Engineer: This site mixes a small nonpolar patch with acidic, basic and amide side chains, so a binder has to cover the patch without leaving polar groups stranded. The target is lactoylglutathione lyase from Gammaproteobacteria, and the binder is a 90-residue helical miniprotein.

Target sequence: MTSTHNQVGNNQVSNKQVTNRGITINDVPPQSEGFTFNHTMLRVKDPAKSLEFYTQILGMTLLHIKRFPEMQFDLYFLAKLSEAERQSLPNTEDELAIYTFRQRGILELTHNYGTESQSDFNYHNGNSEPQGFGHICFSVPNFEQAIAWLDENSVQYIKRPEDGKMKNVAFIKDIDGYWIEVVQAENMV

Starting binder: GLSLADQELLLRVEIYRLQREMARSIGDRELYQRLDDLAGEGAYDEVERVAEARAEDSDEEFRRLFAQLKEALARIEEVRAARAREAAAQ

The predicted pose of the binder on its target:
């Protein structure tokens, strides 16, 4: 990648960064130092059902709940934590809120009040017309064991590993039908 | 102290978990779906009746989980009643 800066007083600087990893974009603004991609948000019809799925099947920890009754919604913040991280969580709500917003890979579930009581209500998952949001992804340490666990718990699939050409990838559905890609990093070479 | 809303949320999560574990213990996906639909509708009396009928023909593991489910169902009815009284007073 070639970068040239043509500004008053800065015209003599030309930066071109080429990496041995092929094509990358590594030259980023210093103003973004310390920024963190904290979370993705999904709207959910029934938060208790989604919480059961994400905590008991995928092993996430519910870190923080923010309730907004005047605006008629609640937010639930989940993270996949190691045992050591779970043991060292802060003791107060304020500290836990700060902890939550410092993490990477947080899943936020948004529950608009009343959706759980509307039998015909479903959120659009982005994978049919009009398309938009696609999926989130869980990287697992052992793909075959993860698939066995998901099957044991009757998790529904969009794409099983044996389907199609990508044998090392699965797509499952969460409670609301959002797609979750499942991979093992070592298989993605 | 948890608010009544928080207590109900955690009980709903526990009820869904127990229902999944019960169905998993006997490999019965249709039971899982049936209990899940009923709990989603708040039909906890029916959840109990369906699970009880299955427990009569099930092993100690299922019956142990069913006992926990009955306790959770009794507790959530208590919490929901308390919430209804609180809402009526406001």

How do the two meet?

Analyst: Every structure and effect on binding here is a prediction, presumably a reasonable guess, and none is measured. Binder helix 1 lays Leu9, Val13 and Tyr16 around target Ala48. Binder Asp6, Arg12 and Arg20 form salt bridges with target Arg67, Asp46 and Glu52, respectively, while binder Arg24 reaches target Asn153. From helix 2, binder Asp36 pairs with target Lys49. Each step makes replacements in the best binder so far, called the reference, and is compared with it.

Engineer: What does G40R do in helix 2?

Analyst: Predicted affinity is about unchanged, so the starting design remains the reference. Binder Gly40 only grazes target Asp46 and Glu116, and arginine likewise just brushes Asp46, forming no salt bridge. Elsewhere, gained and lost contacts may offset each other.

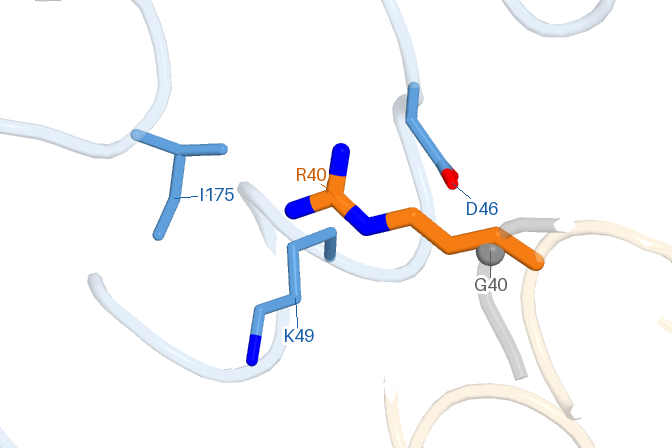
G40R near target Asp46, Lys49 and Ile175, with the old side chain gray, the new one orange and target residues blue. Dashes in these pictures mark polar contacts in a single prediction; the text follows the consensus of the predictions, so the two can differ.

Engineer: And G40D at the same position?

Analyst: Predicted affinity increases, and this becomes the reference. Unlike glycine, Asp40 rests against target Lys49 and forms a salt bridge with it. Binder Asp36 keeps its own bridge to that lysine, though it loses packing there. Added negative charge around the lysine plausibly outweighs the loss of binder Tyr16's hydrogen bond to target Asp46.

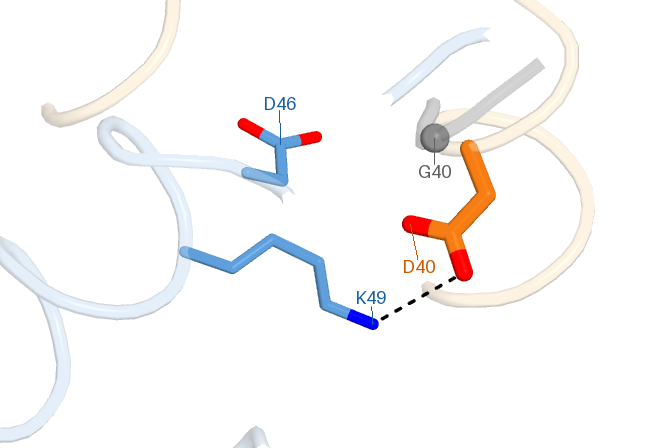
G40D beside target Asp46 and Lys49.

Engineer: What about D40G+Q68E+A72V?

Analyst: It is predicted to bind worse, so Asp40 stays. Returning to glycine removes that position's bridge to target Lys49, while binder positions 68 and 72, in helix 4, have no lasting contact before or after. The lost bridge is the likely cause, in line with the preceding step.

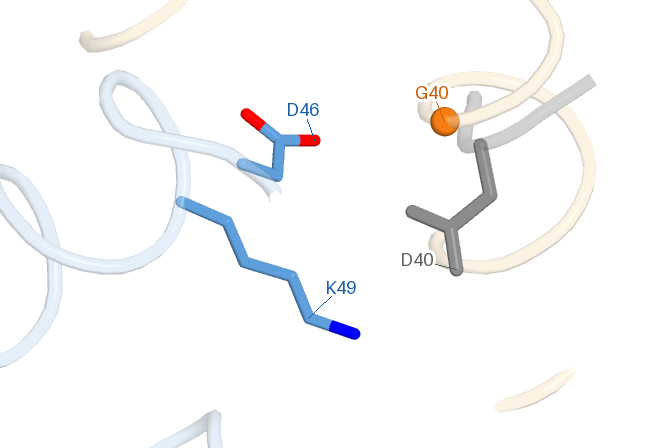
D40G with target Asp46 and Lys49.

Engineer: How does V13F+R17M+R20D fare in helix 1?

Analyst: Predicted binding is far weaker. In the reference, Val13 sits against target Ala48, Leu51 and Glu52, Arg17 meets target Gln56, and Arg20 bridges to target Glu52. The variant cannot be placed reliably, so its contacts are unknown. Aspartate could repel Glu52 and phenylalanine could crowd the patch, but neither effect is isolated.

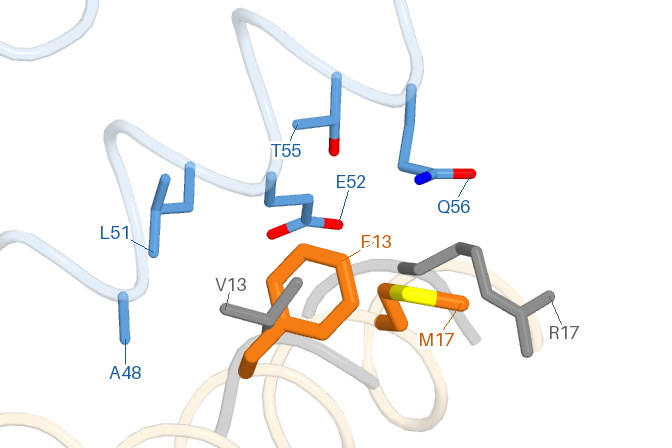
V13F+R17M with target Ala48, Leu51, Glu52 and Gln56.

Engineer: What comes of D6V+V13M+Y16F+Y32F?

Analyst: That combination is inferior by the score. Binder Val6 cannot keep aspartate's bridge to target Arg67, and Phe32 loses tyrosine's contact with target Ser154. Binder Met13 covers the same residues as valine, while Phe16 trades target Ala48 for Ile175. The missing charge pair may contribute, though the blame cannot be divided.

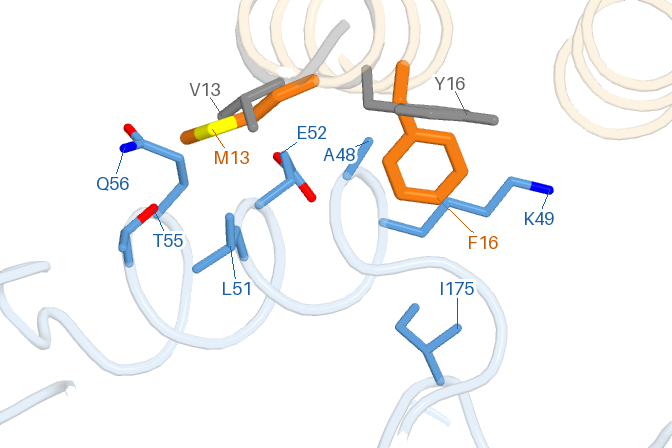
V13M+Y16F among target Ala48, Lys49, Leu51, Glu52 and Ile175.

Engineer: And R12W+R17S+R29I+Y32W?

Analyst: Predicted affinity decreases. Binder Trp12 still lies on target Ala48 but lacks arginine's bridge to target Asp46, and the short Ser17 hardly reaches target Gln56. In helix 2, Ile29 and Trp32 both lean on target Ser154, which apparently does not make up for the losses.

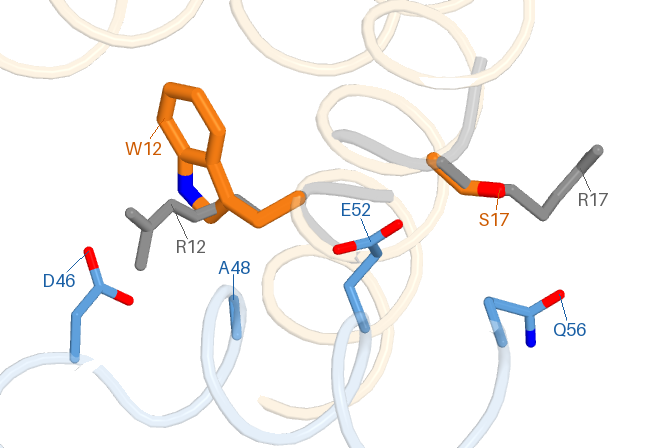
R12W+R17S with target Asp46, Ala48, Glu52 and Gln56.

Engineer: What happens with D6G+R12L+R17E+R20F?

Analyst: The design is predicted to bind far worse, and no dependable bound arrangement emerges. It removes the binder side chains that bridge to target Arg67, Asp46 and Glu52, and puts an acid where Arg17 meets target Gln56. A broad loss of charge complementarity is a reasonable inference, and glycine may also loosen the helix.

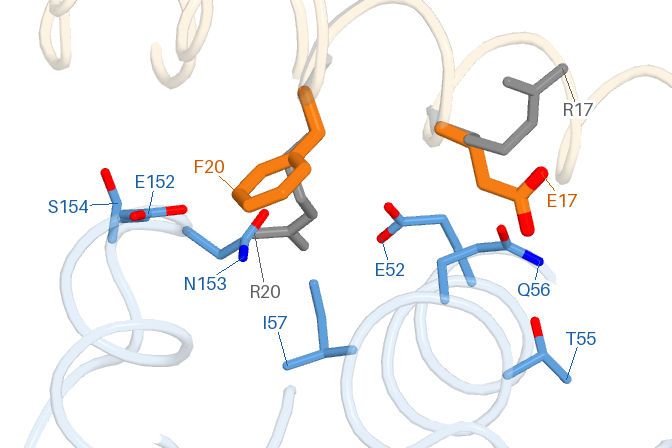
R20F+R17E laid onto the earlier design's pose, near target Glu52, Gln56, Ile57 and Asn153.

Engineer: How about V13I+Y32F+Q33V+D36R?

Analyst: Predicted affinity decreases sharply. Binder Ile13 keeps valine's contacts, Phe32 leaves target Ser154, and position 33 stays off the interface. Binder Arg36 gives up aspartate's bridge and brings positive charge near target Lys49. That reversal is a plausible culprit, but it comes bundled with the others.

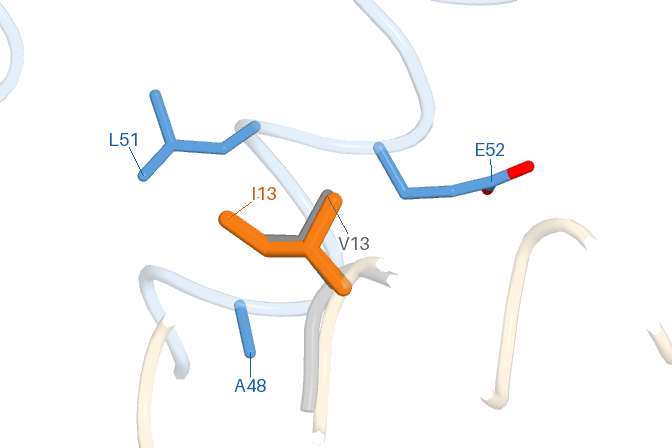
V13I against target Ala48, Leu51 and Glu52.

Engineer: Where does L9H+R20M+D36P land?

Analyst: It is far inferior by the score, with too uncertain a placement to read contacts. Polar histidine replaces a leucine that covers target Pro47, Ala48, Leu51 and Tyr76. Methionine cannot reproduce binder Arg20's bridge to target Glu52. Proline removes a partner of target Lys49 and may distort helix 2. Any of these could matter.

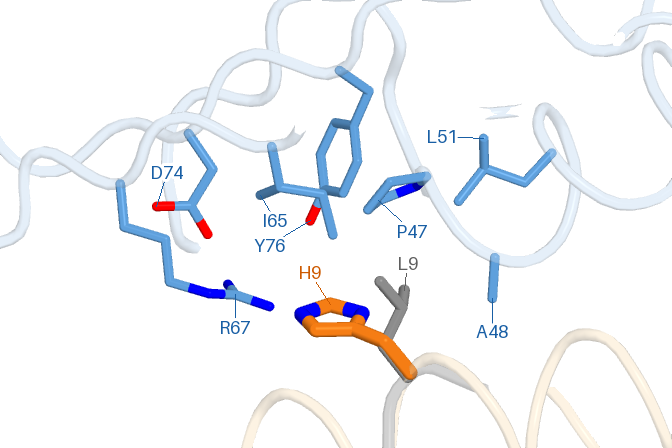
L9H overlaid on the earlier design's pose, with target Pro47, Ala48, Leu51 and Tyr76.

Engineer: And L9F+R12T+D40H?

Analyst: Predicted binding is much weaker, again without a trustworthy pose. The binder gives up Arg12 and Asp40, which pair with target Asp46 and Lys49. Phenylalanine keeps position 9 nonpolar but may fit leucine's space poorly, a possibility this step cannot separate from the lost charges.

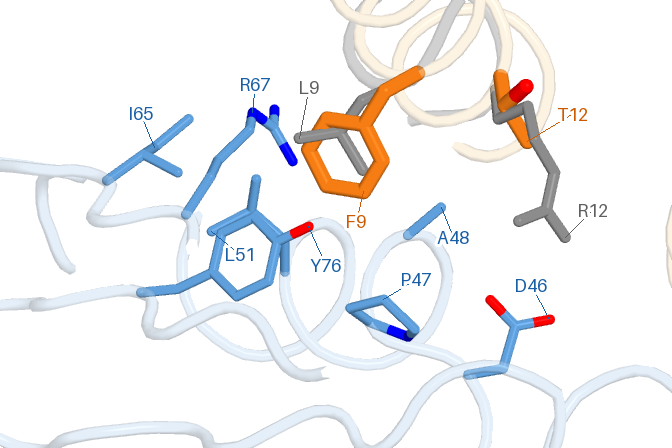
L9F+R12T with target Asp46, Pro47, Ala48, Leu51 and Tyr76.

Engineer: What does L10F+M22L+I26V+D59G do?

Analyst: It is predicted to bind better, and all these replacements join Asp40 in the reference. Binder Leu10 has no persistent contact, whereas Phe10 reaches target Leu62, plausibly extending the nonpolar interface. Binder positions 22 and 26 in helix 1 and 59 in a loop stay clear of the target, but could contribute through the fold.

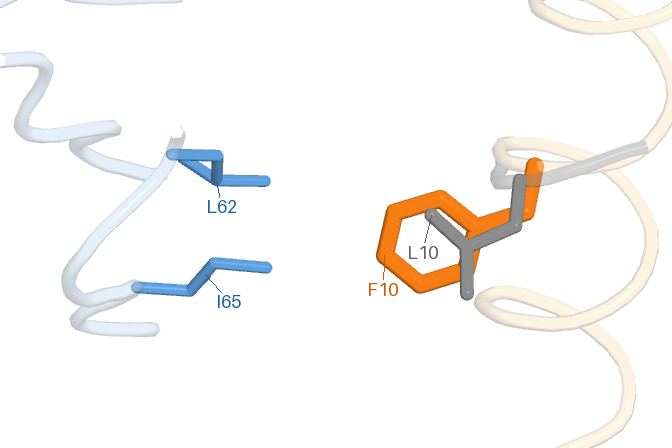
L10F beside target Leu62 and Ile65.

Engineer: What about Y32F+D36T+R83M?

Analyst: The result is about level by the score, so the reference stands. Binder Phe32 only skims target Ser154, Thr36 loses the bridge to target Lys49, and position 83 in helix 4 remains out of contact. Binder Phe10 additionally meets target Ile65. Asp36 seems dispensable here, perhaps because binder Asp40 still pairs with the lysine.

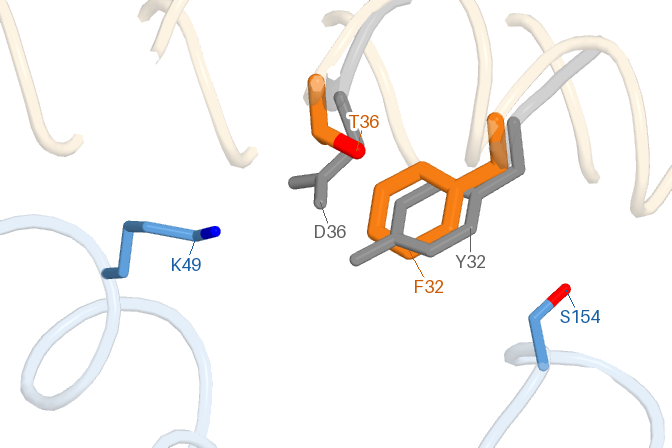
Y32F+D36T with target Lys49 and Ser154.

Engineer: And A5I+Q19I+Y32F?

Analyst: Predicted binding is stronger, and the whole set is carried into the reference. In helix 1, Ile5 comes just within reach of target Arg67, and Ile19, like the glutamine before it, makes no stable contact. Binder Phe32 rests on target Ser154 as tyrosine does. These contacts do not explain the gain.

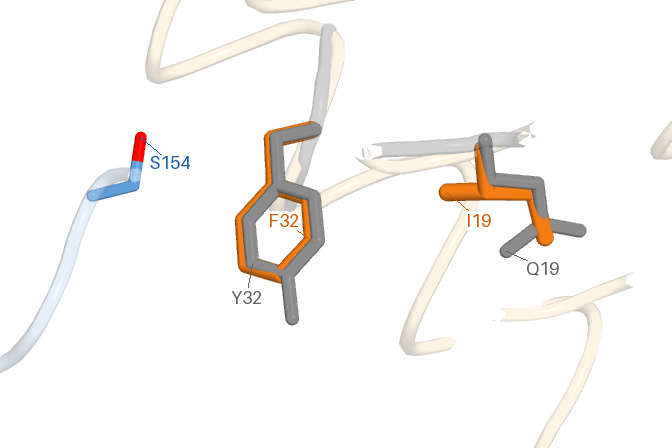
Y32F+Q19I with target Ser154.

Engineer: What does R20N do alone?

Analyst: Predicted affinity decreases greatly. Binder Arg20 bridges to target Glu52, lies against target Ile57 and Asn153, and hydrogen bonds to the latter's backbone. Asparagine manages only a hydrogen bond to Asn153, and binder Phe32 also loses target Ser154. The position appears to need arginine's combination of reach and charge.

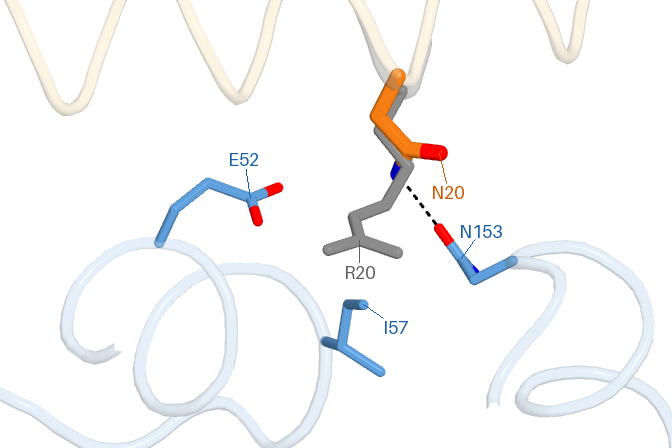
R20N among target Glu52, Ile57 and Asn153.

Engineer: And Y16Q alone?

Analyst: This one is predicted to bind much worse. Binder Tyr16 spreads across target Ala48, Lys49 and Glu52, while glutamine keeps the latter pair and loses Ala48. The contact change is modest for so large an effect, but a broad, rigid ring probably covers this surface better than a flexible amide.

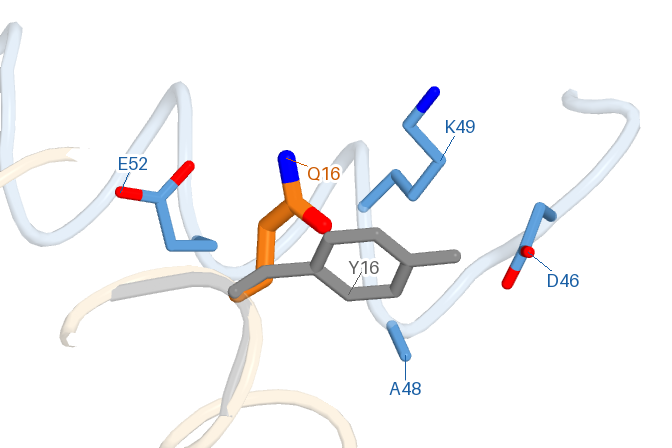
Y16Q with target Asp46, Ala48, Lys49 and Glu52.

Engineer: How does D6T+F10E+R24Y+F32M compare?

Analyst: By the score it is far inferior. Binder Thr6 offers target Arg67 a hydrogen bond in place of a salt bridge, and Glu10 abandons target Leu62. Binder Tyr24 keeps target Glu152 but loses Trp149 and Asn153, and Met32 scarcely meets target Ser154. Binder Asp36 also loses its bridge, so the damage is too widespread to assign.

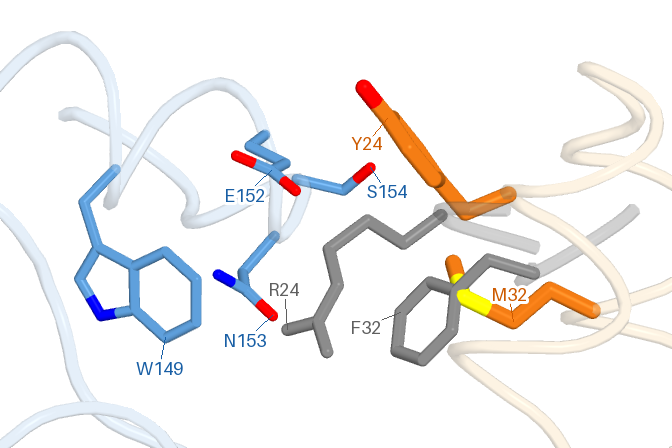
R24Y+F32M near target Trp149, Glu152, Asn153 and Ser154.

Engineer: What about R24Y by itself?

Analyst: Predicted binding is far weaker even with this single replacement. Binder Arg24 lies along target Trp149 and Glu152 and hydrogen bonds to target Asn153, whereas tyrosine retains only Glu152. Binder Arg29 and Phe32 lose target Ser154, and binder Asp40 comes close to the like-charged target Asp46. Arginine may therefore help seat both helices.

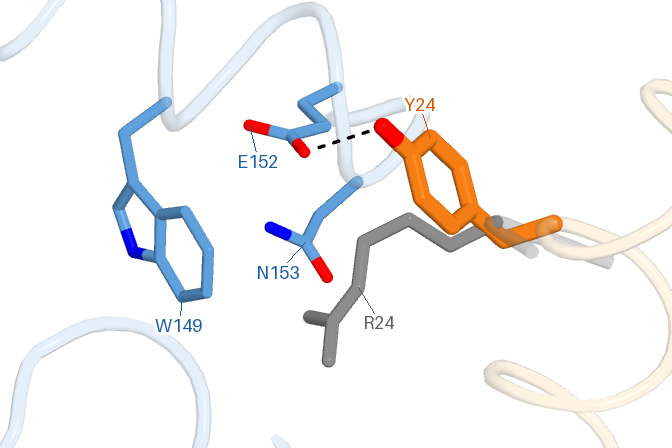
R24Y with target Trp149, Glu152 and Asn153.

Engineer: And I5E+D6F+F10M+D40N?

Analyst: Predicted affinity decreases steeply. Binder Glu5 takes over the bridge to target Arg67, and Phe6 covers target Leu62 and Ile65, but Met10 makes only glancing contact. Binder Asn40 reduces the Lys49 salt bridge to a hydrogen bond, while binder Tyr16, Arg20 and Arg24 each lose some packing. The new contacts apparently cannot repay losses along the rest of the interface.

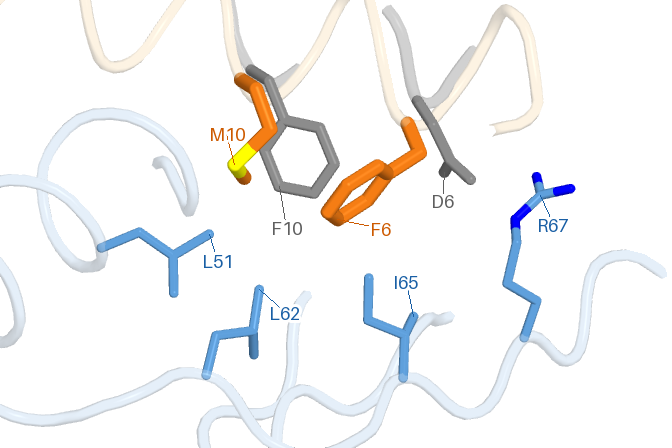
D6F+F10M near target Leu51, Leu62, Ile65 and Arg67.

Engineer: Which design is best overall?

Analyst: It is the reference carrying A5I+L10F+Q19I+M22L+I26V+Y32F+G40D+D59G. It is predicted to bind far better than the start, with a confidently modelled interface.

Final binder: GLSLIDQELFLRVEIYRLIRELARSVGDRELFQRLDDLADEGAYDEVERVAEARAEDSGEEFRRLFAQLKEALARIEEVRAARAREAAAQ

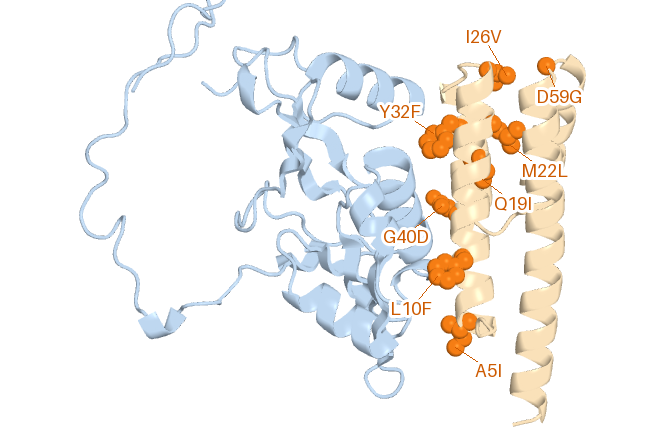
The final complex, with the target pale blue, the binder pale orange and side chains that differ from the start as orange spheres.

Engineer: So what does this target want from a binder?

Analyst: The predictions favor a helix with a nonpolar face flanked by matched charges. Single replacements give the clearest evidence: arginine at binder position 20 for target Glu52 and Asn153, arginine at 24 for target Trp149 and Asn153, tyrosine's ring at 16 over target Ala48, and aspartate at 40 for target Lys49.

Combined replacements give softer support for nonpolar Leu9 and Val13 on the patch around target Leu51, Phe10 on target Leu62, an acid at 6 facing target Arg67, and a base at 12 facing target Asp46. Binder position 36 can lose its acid in at least one setting, but designs with arginine or proline there are predicted to bind far worse. The predictions argue against shortening or neutralizing the arginines at 20 and 24, swapping the ring at 16 for an amide, or stripping several salt bridges at once.